Interviewer: What is the target, and where is its site?

Designer: It is a RidA family protein from Streptomyces. The modelled site is a largely helical surface, rich in charged residues, with some neighbouring loops. Everything said here about structures and binding rests on computation rather than experiment.

Interviewer: The target sequence is: MTSEAVRRVQSGSPWEESFGFARAVAAGDHVVVAGTTAFKGDVLYGDGDPYEQTKVAFTTALEAIGEFGLGIESVTRTRVHLAHSRDVDAVGRAHKELFDAVRPVTTLLVVQGFMDSRVLVSVELEAFRGQ

The starting antibody Fv, numbered sequentially along each chain, is: VH: EVQLQESGPSLVKPSQTLSLTCSVTGDSIKYLEWSWIRKFPGNKLEYMGYIWPEGIIYYHPSLKSRISITRDTSKNQYYLQLNSVTTEDTATYYCARLSLDYWGQGTSVTVSS VL: DIVLTQSPATLSVTPGDSVSLSCRASQSVSYALHWYQQKSHESPRLLIKYASKLESGIPSRFSGSGSGTDFTLSINSVETEDFGMYFCQQRYDTTNTFGGGTKLEIK

Co-folded model of the target and the binder:
């Protein structure tokens, strides 16, 4: 029961290989995307800018569901983890600008931090292939 | 190194359309928010709008009826179009990343008969 | 629209003086307040983001403080290269409004 019912996408990140996980997984009509930051390769976008980090992280996660033929309109849930409570308004603005037309359910949490101290935001998303 | 460069006409007649190009090198416009800003005589700055991946676009409400921001990712360029200009649109126009760590040099546009 | 009022409009100082520039918002912008410098014939340069975060490459004599409606840019021991215009910007809502600016000039 290898990959025929479940499809996986890797992004080449060292963390995926080192910890044994995928960028995104499609199990039938349900797609999930791993925790995603504003890193593109070795480059962090939006250093010191939680608004930009949120937008870049979600854009990257949306690209991952695009590998399964899904777009932003298929997103059913977002999860947002932020390192500092003071950044909540910037993160909320970014989320609203991206998703106001879609209105996924969401969870927003303040967390202790991330592996790289410059990361202000990490996101996850889930999508569903309707119809 | 990221560089932005504005180009377009320096003189536009009233009622015409102002069209400007921002050429970006050193970064891809696919992944970030790319903005237009202008500075009026008297040092007043106005944020005009942005374009973002997946076609998400923002226009300042005061300009919404006249402004269009578009892009061509194959040329790594984005564009400003401002319709029905008046002398009040005379300004220096800048392109910038919204993180605002990189700005173009600016291009001066005069609207006059 | 969120209005940002900068004061004073002009500040005349001698190199070596320490100065503070004020930006007051018409409503709370939380921490979403940024500071830019624009010297003659140059594009604006980001100095401070999110009220107090110094941009990489900006001298440590610049600092920012405040939240909500009242914000301050401080320059400790002004250098000759610091003269020019200083603008605040809110990035709390999508209008991204700028203040009217403060001109820092040599006395």

True or false: light-chain p.Ser30Ala with p.Tyr31Phe would favor binding relative to this parent.

Designer: Light-chain Ser30 hydrogen-bonds to target Asp89, and light-chain Tyr31 rests against target Arg86. False; predicted binding is far worse, and no reliable pose emerges. Each mutation removes a hydroxyl, so lost polar interactions may be responsible, but neither can be blamed alone.

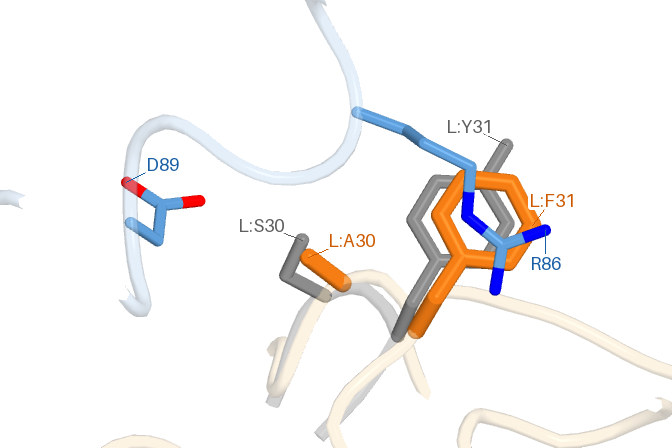
Light-chain p.Ser30Ala and p.Tyr31Phe are overlaid on the parent's pose, with old side chains gray, new ones orange, and target Arg86 and Asp89 blue. Dashes in these pictures mark polar contacts in a single prediction; the discussion ignores those that don't recur across predictions.

Interviewer: Does light-chain p.Asp93Trp strengthen or weaken the complex?

Designer: The aspartate's backbone hydrogen-bonds to target Arg93. The mutation greatly weakens the predicted complex, leaving its arrangement uncertain. Tryptophan has the same backbone atoms, so the aspartate side chain probably matters indirectly, shaping CDR-L3 or offsetting nearby positive charge.

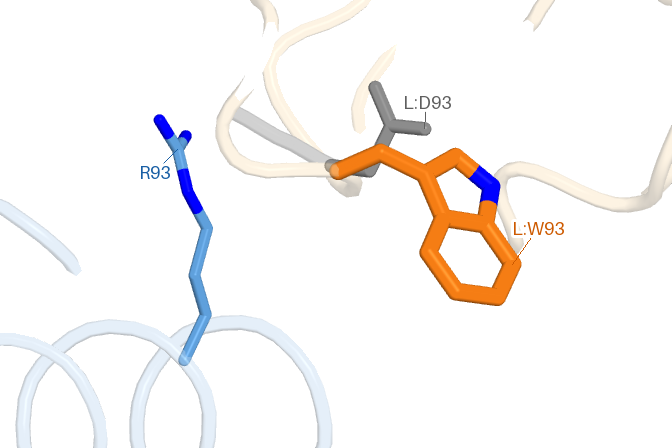
Light-chain p.Asp93Trp is shown with target Arg93.

Interviewer: Is binding diminished in the mutant with heavy-chain p.Leu32Phe and p.Tyr50Phe?

Designer: The leucine touches target Tyr45, while the tyrosine hydrogen-bonds to target Lys55 and Glu97. Yes, predicted binding is diminished. Heavy-chain Phe32 reaches target Lys40, Tyr45 and Val56, but heavy-chain Phe50 merely leans on target Glu97, and heavy-chain Asp101 comes near the similarly charged target Glu52. Lost hydrogen bonds and repulsion may outweigh the added packing.

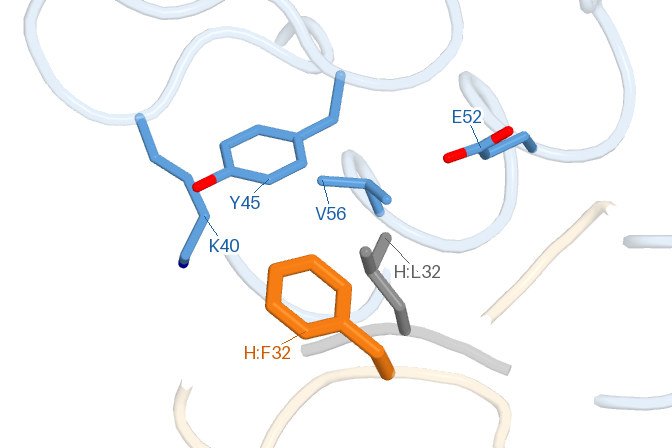
Heavy-chain p.Leu32Phe is shown with target Lys40, Tyr45, Glu52 and Val56.

Interviewer: True or false: heavy-chain p.Ile56Tyr would favor binding.

Designer: This CDR-H2 isoleucine sits against target Leu98. False; the mutation is predicted to disfavor binding strongly, with no dependable pose. A long aromatic side chain with a polar tip may not fit where a compact, greasy one does.

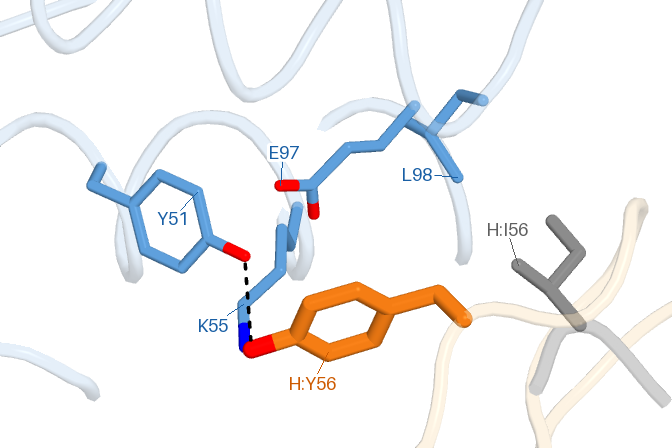
Heavy-chain p.Ile56Tyr is shown with target Tyr51, Lys55, Glu97 and Leu98.

Interviewer: Does heavy-chain p.Leu32Pro strengthen or weaken the complex?

Designer: This is the CDR-H1 leucine beside target Tyr45. Proline strengthens the modelled complex, and this mutant becomes the parent. The contact with target Tyr45 remains, and heavy-chain Leu98 now meets target Glu52. Proline restricts the backbone, so it may settle the loop into a useful shape without adding bulk.

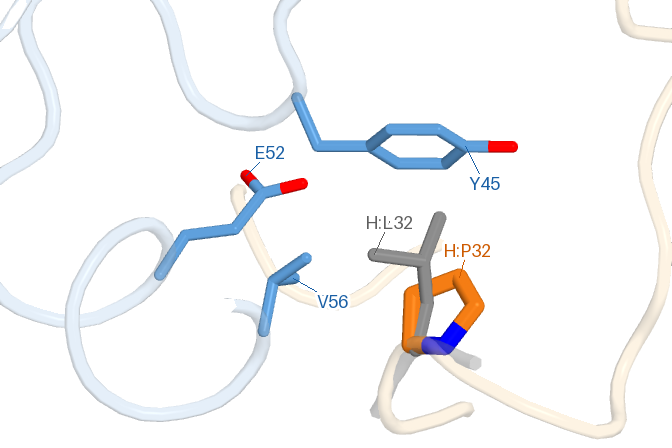
Heavy-chain p.Leu32Pro is shown with target Tyr45, Glu52 and Val56.

Interviewer: Is binding diminished in the light-chain p.Asn96Glu mutant?

Designer: The CDR-L3 asparagine hydrogen-bonds to target Arg93. No, predicted binding is about the same, and the parent stays. Glutamate forms a salt bridge with that arginine, light-chain Arg91 pairs with target Asp49, and light-chain Thr94 hydrogen-bonds to target Glu97. However, light-chain Asp93 loses its backbone bond to target Arg93, so gains and losses may cancel.

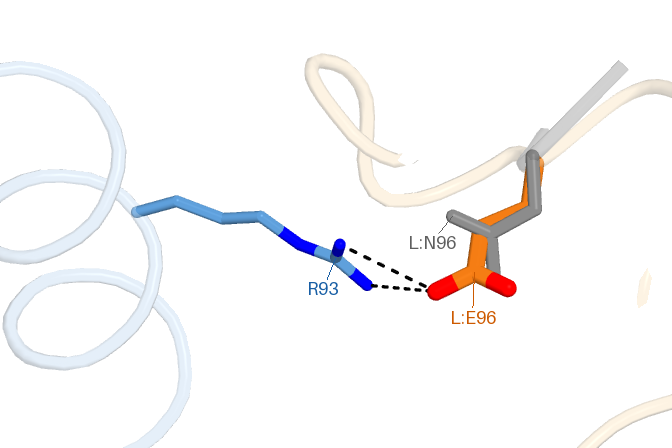
Light-chain p.Asn96Glu is shown with target Arg93.

Interviewer: True or false: light-chain p.Ala51Lys would favor binding.

Designer: This CDR-L2 alanine only grazes target Arg86. False; predicted binding is worse. Lysine finds no lasting partner. Elsewhere, heavy-chain Glu54 meets target Leu62 and light-chain Tyr31 bonds to target Asp87, but hydrogen bonds to target Tyr45, Arg86 and Asp89 disappear. Light-chain Lys53 also ends up near target Arg86, which suggests this patch is a poor place for more positive charge.

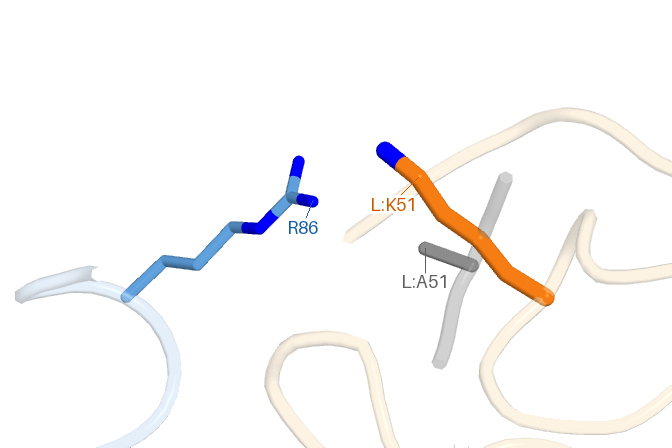
Light-chain p.Ala51Lys is shown with target Arg86.

Interviewer: Does light-chain p.Tyr50Ile strengthen or weaken the complex?

Designer: The tyrosine lies across target Asp49, Pro50 and Ala90, hydrogen-bonding to that aspartate and, through its backbone, to target Arg86. Isoleucine weakens the predicted complex severely, and no trustworthy pose remains. It probably cannot replace the broad ring and its hydroxyl.

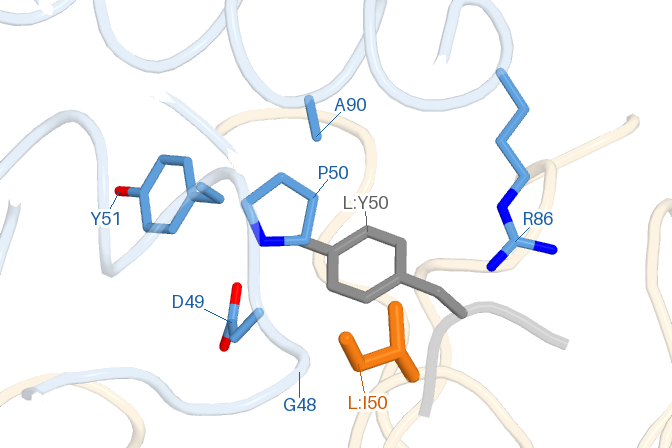
Light-chain p.Tyr50Ile is shown with target Asp49, Pro50, Arg86 and Ala90.

Interviewer: Is binding diminished with heavy-chain p.Ile57Thr and light-chain p.Asp93Ser?

Designer: The isoleucine has no consistent target contact, and the aspartate has its backbone bond to target Arg93. Yes, predicted binding is greatly diminished, with the pose unresolved. Serine is small, so losing aspartate may matter regardless of bulk, although the heavy-chain mutation could contribute.

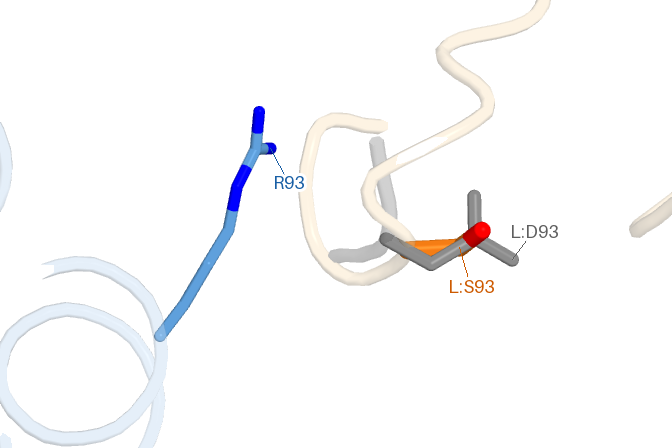
Light-chain p.Asp93Ser is overlaid on the parent's pose beside target Arg93.

Interviewer: True or false: heavy-chain p.Glu54Asp with light-chain p.Arg91Ser would favor binding.

Designer: The glutamate has no regular partner on the target. The arginine's backbone bonds to target Arg93, although their positive charges lie close. False; expected binding is far worse, with no convincing pose. Any relief from repulsion seems insufficient. The arginine may support its loop, but the mutations' effects cannot be separated.

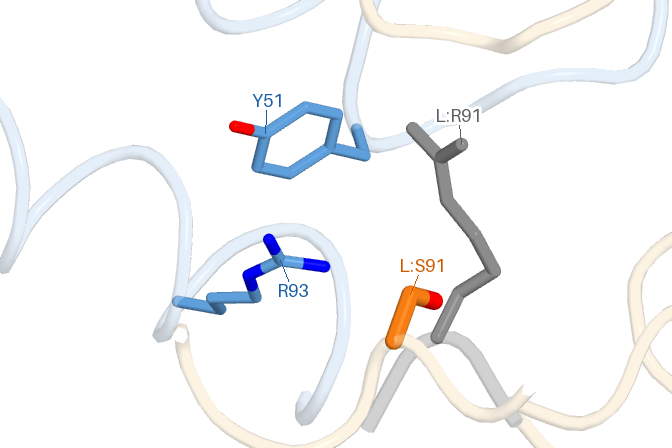
Light-chain p.Arg91Ser is shown with target Tyr51 and Arg93.

Interviewer: Does light-chain p.Asp93Tyr strengthen or weaken the complex?

Designer: Again, the aspartate's contact is its backbone bond to target Arg93. Tyrosine weakens the computed complex sharply, and the antibody cannot be placed reliably. Together with the tryptophan and serine mutants, this suggests a need for aspartate itself that the direct contact does not explain.

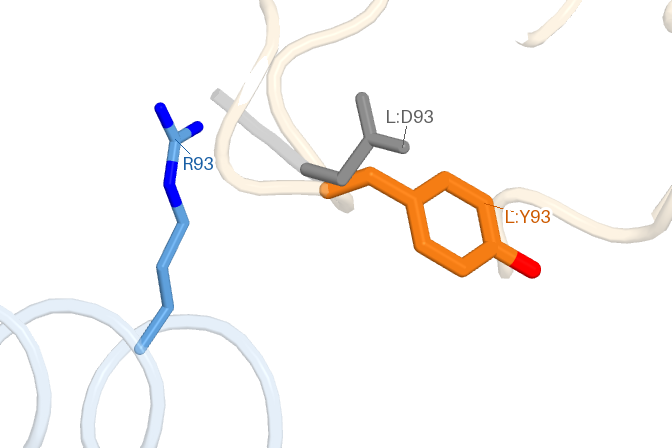
Light-chain p.Asp93Tyr is shown with target Arg93.

Interviewer: Is binding diminished with heavy-chain p.Tyr50Glu and light-chain p.Tyr92Arg?

Designer: Heavy-chain Tyr50 hydrogen-bonds to target Glu97, and light-chain Tyr92 rests on target Asp89. Yes, predicted binding falls steeply. The new arginine forms a salt bridge with target Asp89, as does heavy-chain Lys30 with target Glu63, but the new glutamate faces target Glu97. That repulsion, or the loss of either aromatic ring, may outweigh the bridges.

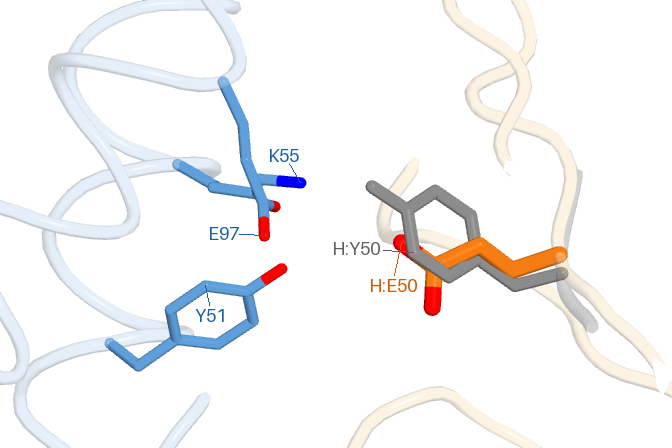
Heavy-chain p.Tyr50Glu is shown with target Tyr51, Lys55 and Glu97.

Interviewer: True or false: heavy-chain p.Glu54Gln with p.Ser99Gly would favor binding.

Designer: The CDR-H2 glutamate lacks a stable contact, while the CDR-H3 serine hydrogen-bonds to target Glu52. True; predicted binding improves, and both mutations pass into the new parent. Glutamine settles against target Leu98, while glycine gives up the hydrogen bond and just brushes target Asp49. A neutral amide may suit a hydrophobic patch better than an acid, and glycine may relax its loop, but either could account for the gain.

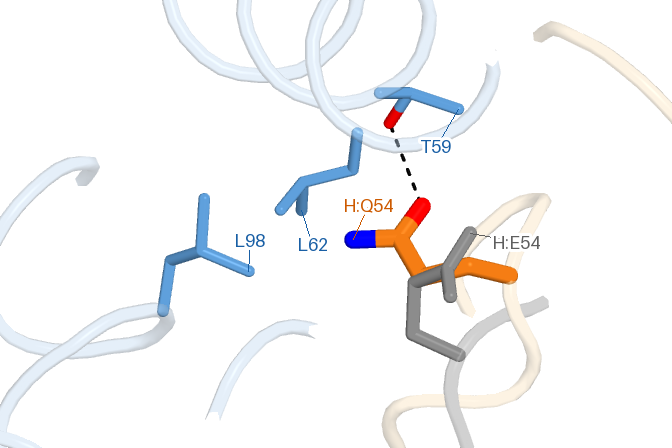
Heavy-chain p.Glu54Gln is shown with target Thr59, Leu62 and Leu98.

Interviewer: On this parent, does light-chain p.Asn96Glu strengthen or weaken the complex?

Designer: The asparagine still bonds to target Arg93. The mutation is predicted to do neither, so it is not kept. The same salt bridges and hydrogen bond appear as before, while light-chain Asp93 again loses its backbone bond and heavy-chain Pro53 leaves target Thr59. It looks like another even trade.

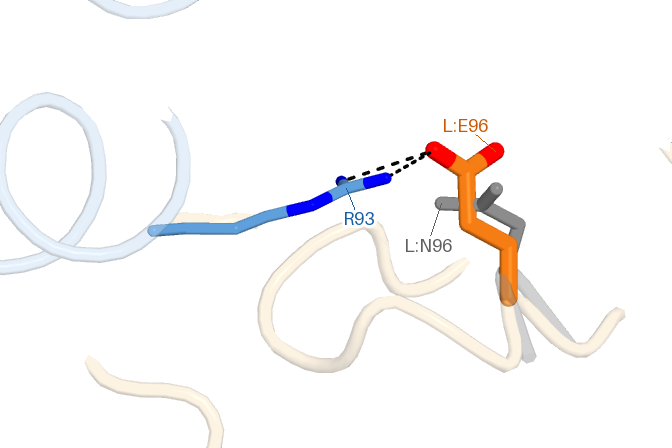
Light-chain p.Asn96Glu is shown beside target Arg93.

Interviewer: Is binding diminished in the heavy-chain p.Glu33Met mutant?

Designer: This CDR-H1 glutamate forms a salt bridge with target Lys55. Yes, modelled binding is much diminished. Methionine still touches the lysine but cannot balance its charge, which suggests the ion pair is what counts.

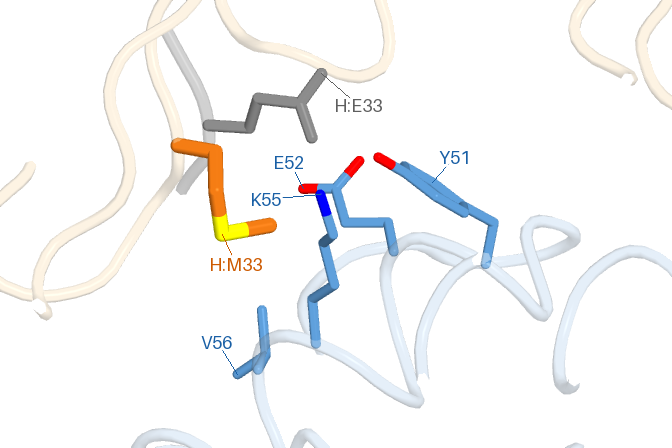
Heavy-chain p.Glu33Met is shown with target Tyr51, Glu52, Lys55 and Val56.

Interviewer: True or false: light-chain p.Ser52Asp would favor binding.

Designer: This CDR-L2 serine scarcely reaches target Arg86. True; predicted binding improves, and the mutation is kept. Aspartate forms a salt bridge with that arginine. Light-chain Lys53 also comes near it, but the new attraction apparently outweighs that repulsion.

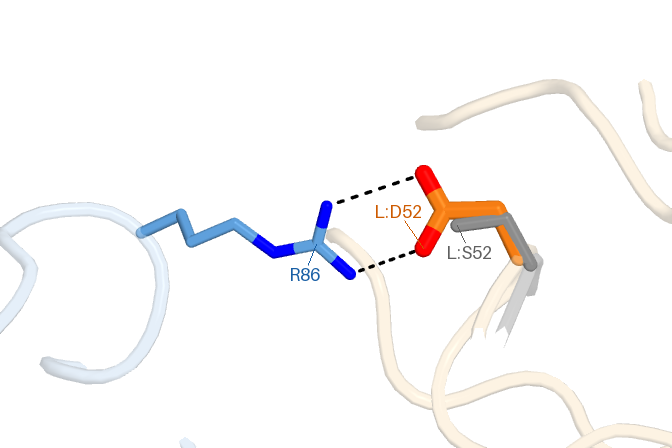
Light-chain p.Ser52Asp is shown with target Arg86.

Interviewer: Which design comes out best overall?

Designer: The one combining heavy-chain p.Leu32Pro, p.Glu54Gln and p.Ser99Gly with light-chain p.Ser52Asp. Its predicted binding is far better than the starting design's, and its interface is modelled with confidence.

Its sequence is: VH: EVQLQESGPSLVKPSQTLSLTCSVTGDSIKYPEWSWIRKFPGNKLEYMGYIWPQGIIYYHPSLKSRISITRDTSKNQYYLQLNSVTTEDTATYYCARLGLDYWGQGTSVTVSS VL: DIVLTQSPATLSVTPGDSVSLSCRASQSVSYALHWYQQKSHESPRLLIKYADKLESGIPSRFSGSGSGTDFTLSINSVETEDFGMYFCQQRYDTTNTFGGGTKLEIK

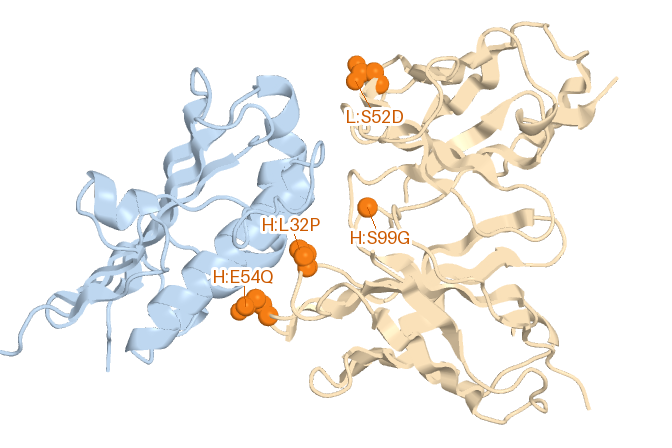
The whole final complex shows the target in pale blue, the binder in pale orange, and side chains that differ from the start as orange spheres.

Interviewer: What does this target want from a binder?

Designer: The predictions favor acids facing its positive charges, with heavy-chain Glu33 at target Lys55 and light-chain Asp52 at target Arg86. They favor tyrosine at light-chain position 50, over target Asp49 and Pro50, and aspartate at light-chain position 93, beside target Arg93. Around target Leu62 and Leu98, they favor compact, hydrophobic heavy-chain Ile56 and possibly neutral heavy-chain Gln54, while proline suits heavy-chain position 32. Less certainly, since the evidence comes from paired mutations, they favor glycine at heavy-chain position 99 and keeping heavy-chain Tyr50 and light-chain Ser30, Tyr31, Arg91 and Tyr92.

They disfavor a bulky ring at heavy-chain position 56, added positive charge near target Arg86, and probably another acid facing target Glu97. A new salt bridge does not guarantee better predicted binding, particularly when an existing hydrogen bond is lost in exchange.